# Mutating an antibody Fv against a nucleotidyltransferase domain-containing protein

The target was a nucleotidyltransferase domain-containing protein from Verrucomicrobiota.

Target sequence: MNAPHGLSERTVAQIVAVLGQFPEVREAILFGSRAKGTYKRGSDIDLALRGADLDLRTIGRVSSMLDDLPVPYRFSLIALDERTDPAVAAHVQRVGVSFFERETAAARG

Starting Fv, numbered sequentially along each chain: VH: QVQLVQSGAEVKKPGASVKVSCKASGYTFTSNGVHWVRQAPGQGLEWMGYIGLGDGYTKYNEKFRGKATMTSDTSASTAYMELSSLRSDDTAVYYCARRKLGGRNLEYWGQGTTVTVSS VL: DIVMTQSPSTLSASVGDRVTITCKASQDDSLALAWYQQKPGKAPKLLISDASTLQSGVPSRFSGSGSGTEFTLTISSLQPDDFATYFCQQHELYSLTFGQGTKLEIK

The predicted pose of the binder on its target:
């Protein structure tokens, strides 16, 4: 069953595996055309990252690891926090889909 | 099996407060966030707010800012909603609900907690 | 704010009828549109996600369609179990907006 964002379960799992290696990343939110369902075959994967003390150095490291994935997609990453451009934050809030959430120990069940 | 189990029914007098709980268990593919939805007798569904169990992030429907306070106990996978300064028009069933991770819609619902405010 | 307007508010129908419920959204967020069924004393049940995707275990007589700001839920041949209240819902990242509901009553 294809997801509305047009990414296979395999591709999603690869992305989640990268994000899971960064404790600073608590949530990743898909936005842009893939979140809206208006994507084309090769559209970028736009991710907004949330986390405590999530800085540009960490975002750069995440971006580097995602770029190394053997997938035919380009990644565009932003931080989502109180400093984010209000127009961008509003867009993410309107169309975003939570793509990765760091589990708590109790939630692992 | 994902389950959301809510605390039991409450009867309160005007001016009191009430704290409703929602304990999540089971399946690891659910979002860590919990939505709260109320339904007054004979009325429709009204979204109250959202709280993330992992980080405590909150977003309120402005109608309920100041009335509702959402908190969480991350280690227990439990969300709470406290209603203050209760009035008779706060009488309703209060639901917690969650979505599947990567999904948009509320697939998992608690059984509801009836709060009755009467003198 | 997003406003979801359902019509009709109440619908009387007989077993076997074809019924259609309409939902209009104030903004174009077609991927966020869902339909729920609620029976008295029960929590809502998700029927359709993303305007037209039927959820597992939901009978095939239910269908959804629409895009942009206008959406419909159709029951092709009404059954006794279908008398309930139906809600549409639009989703943003952390917030939701419900339509006011359509009560489907036995005629």
């Amino acid at each position: 069953m294809n997801a509305p964002h047009g990414l296979s379960e395999r591709t999603v799992a690869q992305i989640v595996a990268v994000l899971g290696q960064f404790p600073e990343v608590r949530e990743a939110i898909l936005f842009g055309s893939r979140a809206k369902g208006t994507y084309k075959r090769g559209s970028d994967i736009d991710l907004a990252l949330r986390g405590a003390d999530l800085d540009l150095r960490t975002i750069g490291r995440v971006s580097s690891m995602l770029d190394d994935l053997p997938v035919p997609y380009r990644f565009s990453l932003i931080a989502l926090d109180e400093r984010t451009d209000p127009a961008v934050a509003a867009h993410v809030q309107r169309v975003g889909v939570s793509f990765f959430e760091r589990e708590t120990a109790a939630a692992r069940g | 099996q994902v389950q959301l189990v809510q605390s039991g029914a409450e009867v309160k007098k005007p001016g009191a407060s009430v704290k409703v709980s929602c304990k999540a268990s089971g399946y690891t593919f659910t979002s860590n966030g919990v939505h709260w939805v109320r339904q007054a007798p004979g009325q429709g569904l009204e979204w109250m707010g959202y709280i993330g169990l992992g980080d405590g992030y909150t977003k309120y429907n402005e109608k309920f800012r100041g009335k509702a306070t959402m908190t969480s106990d991350t280690s227990a996978s439990t969300a709470y909603m406290e209603l203050s300064s209760l009035r008779s028009d706060d009488t309703a069933v209060y639901y917690c609900a969650r979505r599947k991770l990567g999904g948009r819609n509320l697939e998992y619902w608690g059984q509801g907690t009836t709060v009755t405010v009467s003198s | 704010d997003i406003v979801m307007t359902q019509s009709p508010s109440t619908l009387s129908a007989s077993v076997g009828d074809r019924v259609t419920i309409t939902c209009k959204a104030s903004q174009d967020d077609s991927l966020a549109l869902a339909w729920y069924q609620q029976k008295p004393g029960k929590a809502p049940k998700l029927l359709i996600s993303d305007a037209s995707t039927l959820q597992s275990g939901v009978p095939s007589r239910f269908s959804g369609s629409g895009s942009g700001t206008e959406f419909t839920l159709t029951i092709s041949s009404l059954q006794p179990d279908d008398f309930a209240t139906y809600f549409c819902q639009q989703h943003e990242l952390y917030s939701l907006t419900f339509g006011q509901g359509t009560k489907l009553e036995i005629k």

All structures and outcomes described here were predicted by computation, and none was measured.

## 1. Aspartate in place of heavy-chain Ser31

In the starting design, Ser31 of CDR-H1 formed a hydrogen bond with target Glu101. Aspartate at this position was predicted to diminish binding greatly, so the starting sequence remained the working design.

The variant could not be placed reliably on the target. A likely reason is that the mutation put a negative charge beside the target's glutamate, turning an attraction into repulsion.

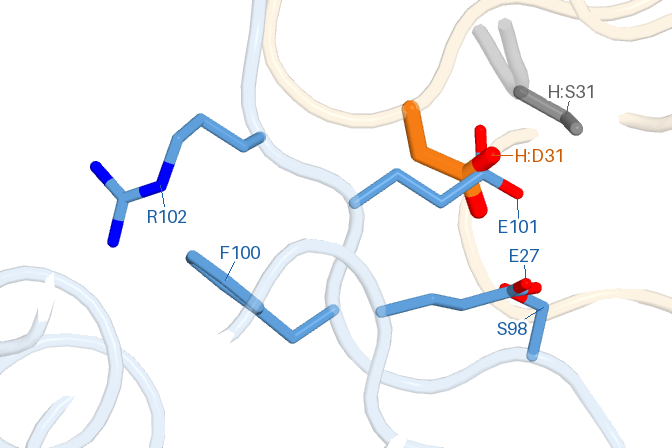
Aspartate (orange) in place of heavy-chain Ser31 (gray), laid onto the earlier design's pose, with target residues including Glu101 and Arg102 in blue. Dashes in these pictures mark polar contacts in a single prediction; only those that persist from model to model count as bonds in the text.

## 2. Alanine in place of heavy-chain Thr30

The neighboring CDR-H1 residue, Thr30, had no consistent contact with the target. Predicted affinity was higher with alanine, and the mutation entered the working design.

Alanine made no steady contact either, so direct interactions did not explain the gain. Removing a branched side chain may have helped the loop settle.

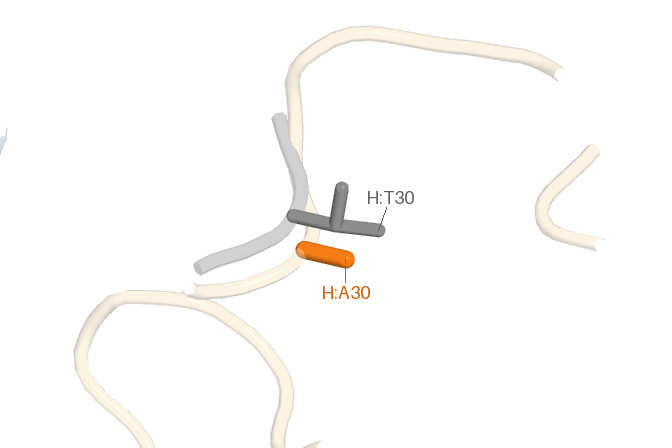
Alanine in place of heavy-chain Thr30, with no target residue near enough to show.

## 3. Threonine in place of heavy-chain Tyr27

Tyr27, also in CDR-H1, likewise lacked a regular partner on the target. The threonine variant was expected to be a much weaker binder than the working design and was dropped.

No dependable model of the complex emerged. An aromatic residue here often supports CDR-H1 against the antibody framework, a job for which threonine may have been too small.

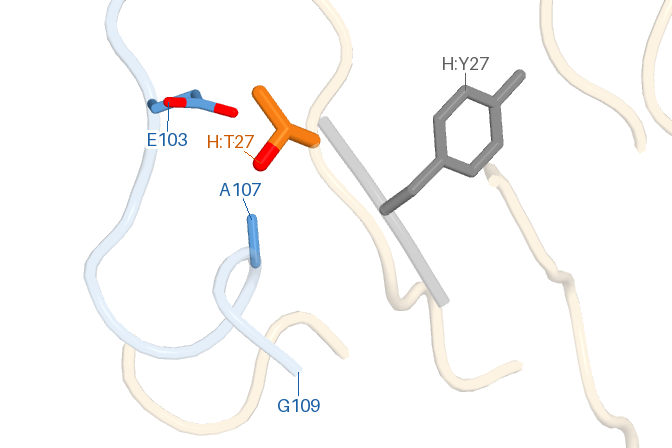
Threonine in place of heavy-chain Tyr27, with target Glu103, Ala107 and Gly109.

## 4. Lysine in place of heavy-chain Ser31

This variant put a long, positive side chain where Ser31 hydrogen-bonded to target Glu101. The mutation was computed to be strongly unfavorable, and serine stayed.

The binding geometry was uncertain, despite the opportunity for a salt bridge. Because both charges fared badly here, the site probably depended on serine's small size and neutral hydroxyl.

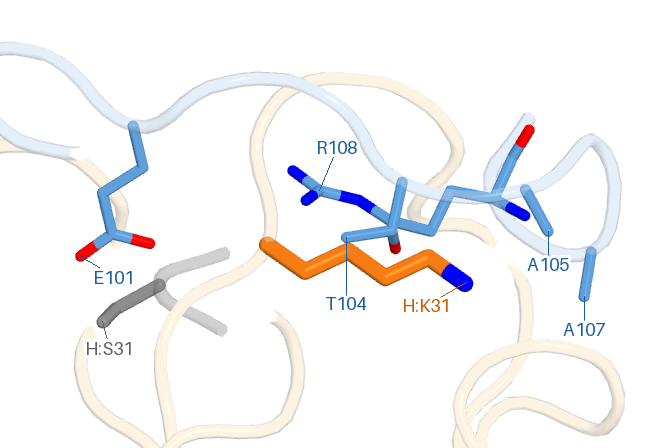
Lysine in place of heavy-chain Ser31, laid onto the earlier design's pose, with target residues including Glu101, Thr104 and Arg108.

## 5. Methionine in place of heavy-chain Leu101

Leu101 of CDR-H3 rested against target Ser98 and Glu101. Methionine left predicted affinity essentially unchanged, and the working design kept leucine.

Methionine touched the same residues and also reached target Phe99. Either nonpolar side chain seemed able to cover this stretch of strand, and the extra contact brought no evident benefit.

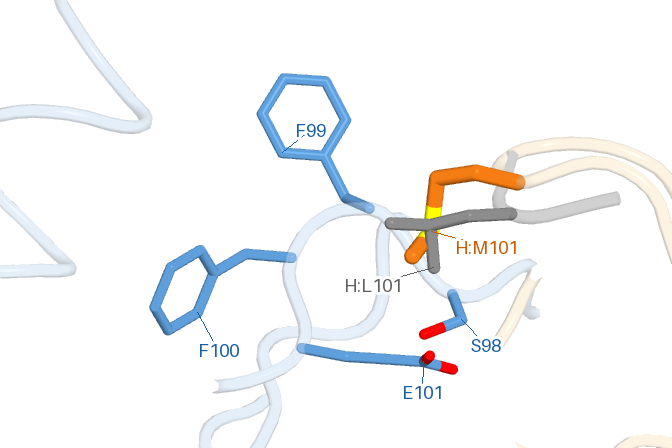
Methionine in place of heavy-chain Leu101, with target Ser98, Phe99, Phe100 and Glu101.

## 6. Arginine in place of heavy-chain Leu101

The same leucine, lying against target Ser98 and Glu101, was next exchanged for a positively charged residue. Arginine was predicted to diminish binding and was not kept.

It hydrogen-bonded to the backbone of target Glu101, but leucine's packing disappeared, as did the backbone hydrogen bond between heavy-chain Gly102 and target Ser98. A nonpolar residue probably held the loop against the strand more effectively.

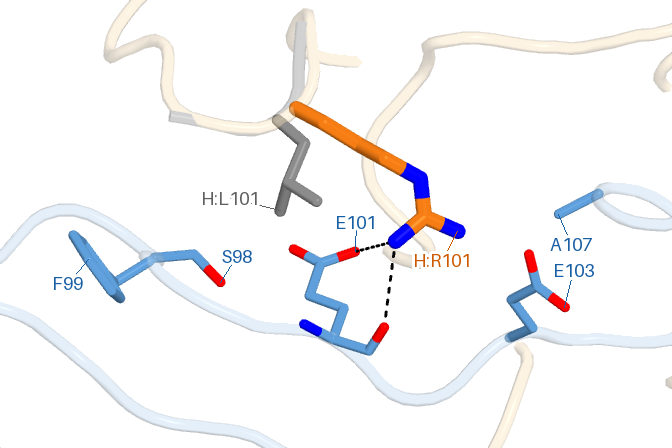
Arginine in place of heavy-chain Leu101, with target residues including Ser98, Phe99 and Glu101.

## 7. Serine in place of heavy-chain Asn32

Asn32 of CDR-H1 hydrogen-bonded to target Glu101 through its own backbone and also bonded to the backbone of target Arg102. Predicted affinity was lower with serine, so asparagine remained.

Serine touched and hydrogen-bonded to target Glu101, but the Fv shifted. Heavy-chain Ser31 traded its bond to that glutamate for a backbone bond with target Arg102. Heavy-chain Ala30 met target Glu101, and heavy-chain Arg99 formed a salt bridge with target Glu27. These additions apparently did not compensate for the lost arrangement.

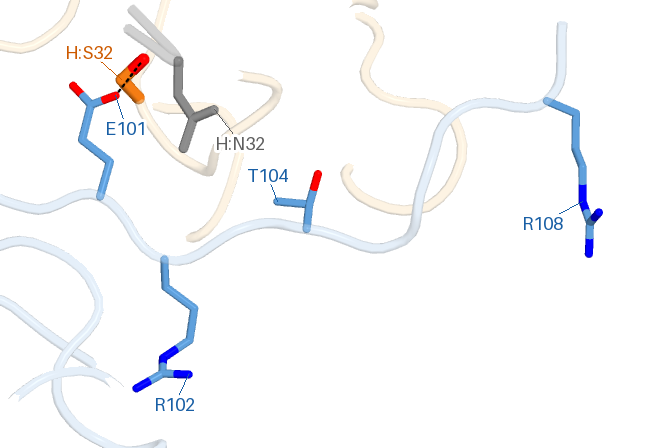
Serine in place of heavy-chain Asn32, with target Glu101, Arg102, Thr104 and Arg108.

## 8. Glutamine in place of heavy-chain Asn32

Glutamine lengthened the amide side chain of Asn32, the residue bonded to target Glu101 and the Arg102 backbone. This variant was expected to be a far weaker binder and was set aside.

Glutamine contacted and hydrogen-bonded to target Glu101 but missed Arg102. Heavy-chain Ser31 lost its bond to target Glu101, and heavy-chain Thr74 lost touch with target Thr104. Taken with the serine result, this suggested that asparagine's particular reach mattered.

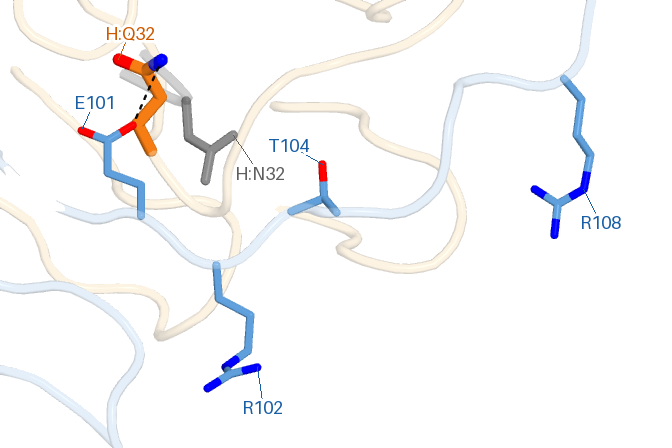
Glutamine in place of heavy-chain Asn32, with target Glu101, Arg102, Thr104 and Arg108.

## 9. Phenylalanine in place of light-chain Leu93

Leu93 of CDR-L3 nestled among target Ile29, Val92, Gln93, Gly96 and Val97, and shared a backbone hydrogen bond with Gln93. Phenylalanine was computed to be highly unfavorable, and leucine was retained.

The prediction gave no trustworthy placement for this variant. The rigid aromatic ring may have been too bulky for a recess that leucine already filled.

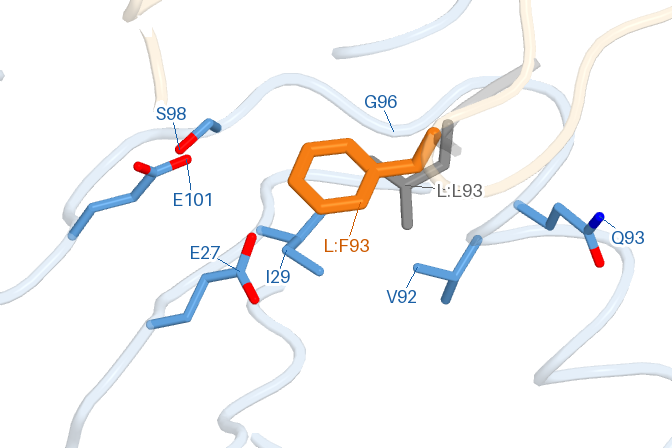
Phenylalanine in place of light-chain Leu93, with target residues including Ile29, Val92, Gln93 and Gly96.

## 10. Isoleucine in place of light-chain Leu31

In CDR-L1, Leu31 lay against target Lys36 and Gly37. Its isomer isoleucine was computed to be about neutral, leaving the working design as it was.

Isoleucine kept the contact with target Lys36 but not with Gly37, which suggested that the exact fit here mattered little.

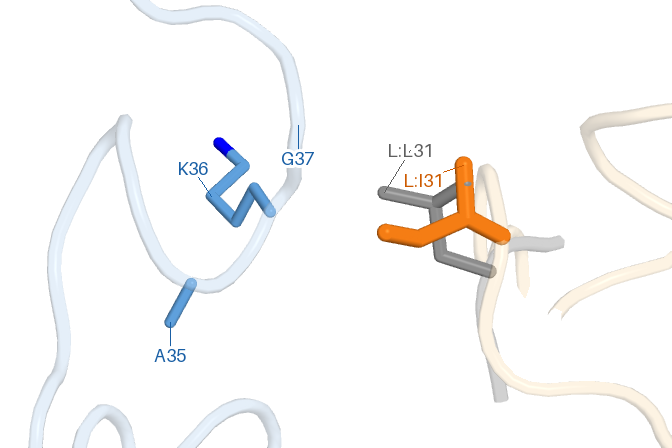
Isoleucine in place of light-chain Leu31, with target Ala35, Lys36 and Gly37.

## 11. Valine in place of heavy-chain Gly102

Gly102 of CDR-H3 was hydrogen-bonded to target Ser98, backbone to backbone. With valine, predicted affinity was much lower, and the mutation was discarded.

The modelled complex was too uncertain to assign contacts. Glycine allows close approach and unusual backbone angles, so valine probably crowded the target strand or distorted the loop.

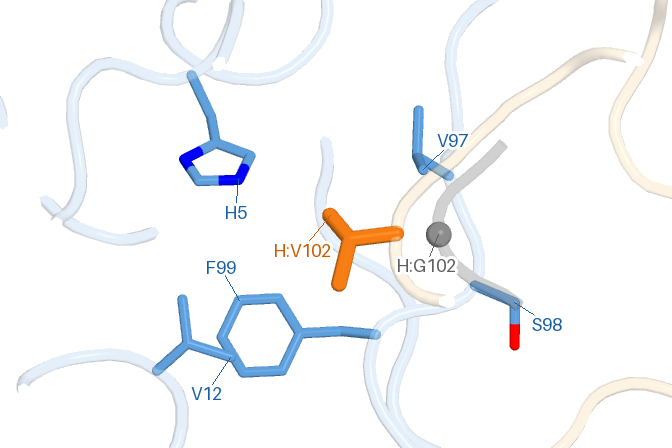
Valine in place of heavy-chain Gly102, with target residues including Val97, Ser98 and Phe99.

## 12. Proline in place of heavy-chain Arg104

Arg104 of CDR-H3 hydrogen-bonded to the backbones of target Ala35 and Val95 while leaning on Val97. Proline was predicted to diminish binding severely, so arginine stayed.

No reliable bound arrangement was found. Proline lacks arginine's reach and hydrogen-bond donors, and it also constrains the backbone. Either effect could have caused the decline.

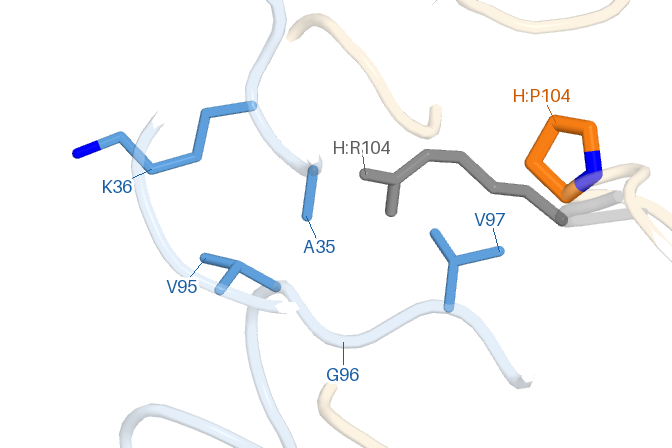
Proline in place of heavy-chain Arg104, laid onto the earlier design's pose, with target residues including Ala35, Val95 and Val97.

## 13. Isoleucine in place of light-chain Asp29

Asp29 of CDR-L1 touched target Arg94 in the working design and had formed a salt bridge with it at the start. Isoleucine was expected to give a much weaker binder and was not adopted.

The Fv's position became uncertain. Losing the negative charge beside the target's arginine was a plausible cause, although a change in loop shape was also possible.

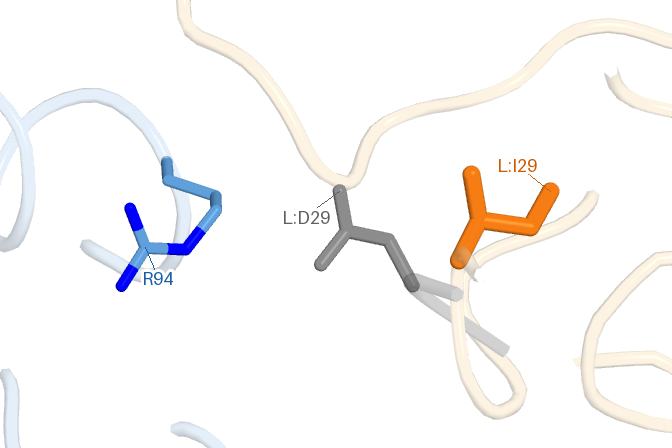
Isoleucine in place of light-chain Asp29, laid onto the earlier design's pose, with target Arg94.

## 14. Isoleucine in place of heavy-chain Arg99

Arg99 of CDR-H3 had no persistent target contact in the working design. Isoleucine was predicted to boost binding and was carried forward alongside heavy-chain Ala30.

Isoleucine had no steady target partner either, but light-chain Leu31 now touched target Val95, and light-chain Glu92 met target Gln93. The benefit was therefore probably indirect, perhaps through an adjustment in how CDR-H3 and the light chain sat together.

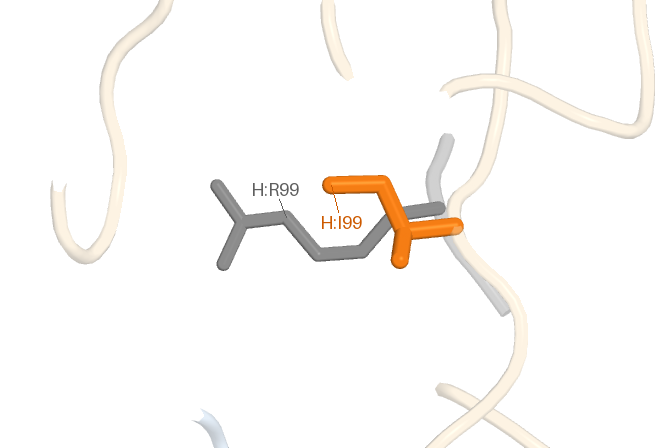
Isoleucine in place of heavy-chain Arg99, with no target residue near enough to show.

## 15. Tyrosine in place of light-chain Leu31

Leu31, now resting on target Val95, was exchanged for a larger aromatic residue. Predicted affinity stayed about the same, and leucine was kept.

Tyrosine contacted target Lys36 instead. Heavy-chain Gly54 lost its backbone hydrogen bond to target Arg26, and light-chain Glu92 lost its packing against target Gln93. These losses were not reflected in the outcome, and the position again appeared tolerant.

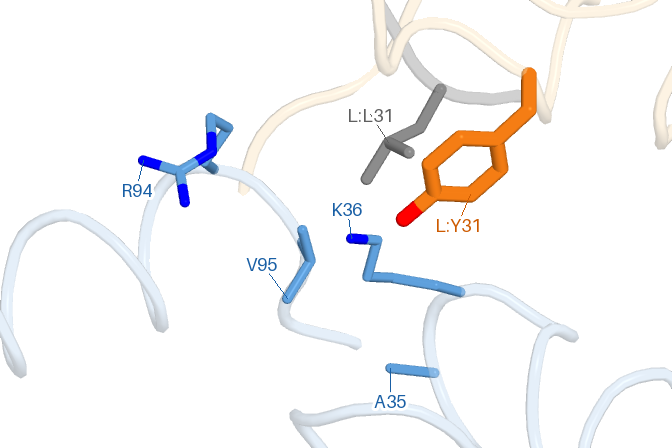
Tyrosine in place of light-chain Leu31, with target Ala35, Lys36, Arg94 and Val95.

## The final design

The best design was variant 14, with alanine in place of heavy-chain Thr30 and isoleucine in place of heavy-chain Arg99. Its interface was modelled with confidence, and it was expected to be a far stronger binder than the starting Fv.

Final sequence: VH: QVQLVQSGAEVKKPGASVKVSCKASGYTFASNGVHWVRQAPGQGLEWMGYIGLGDGYTKYNEKFRGKATMTSDTSASTAYMELSSLRSDDTAVYYCARIKLGGRNLEYWGQGTTVTVSS VL: DIVMTQSPSTLSASVGDRVTITCKASQDDSLALAWYQQKPGKAPKLLISDASTLQSGVPSRFSGSGSGTEFTLTISSLQPDDFATYFCQQHELYSLTFGQGTKLEIK

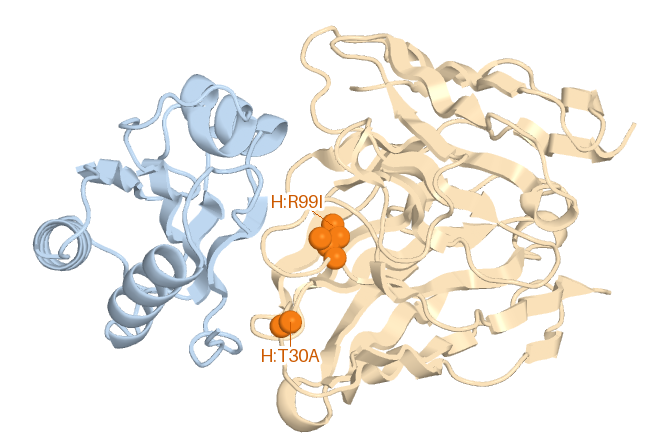
The final complex, with the target in pale blue, the Fv in pale orange and the side chains that differ from the start as orange spheres.

## What this target wants from a binder

The predictions favored a close fit along target residues Gln93 to Glu101. In the heavy chain, that meant small, neutral Ser31, the short amide of Asn32, leucine or methionine at 101, glycine at 102, and Arg104 to reach target backbone groups. In the light chain, it meant acidic Asp29 beside target Arg94 and aliphatic Leu93 against target Ile29 and Gln93, while position 31 accepted leucine, isoleucine or tyrosine. Heavy-chain Gly54 and Tyr57 and light-chain Glu92 and Tyr94 also made contacts but were never varied.

Both predicted gains came from nonpolar residues without steady target contacts, heavy-chain Ala30 and Ile99. Such positions were not always free to change, as heavy-chain Tyr27 showed. The predictions also argued against charge at heavy-chain 31, a shorter or longer residue at 32, arginine at 101, valine at 102 and proline at 104. In the light chain, they favored keeping the charge at 29 and avoiding an aromatic ring at 93.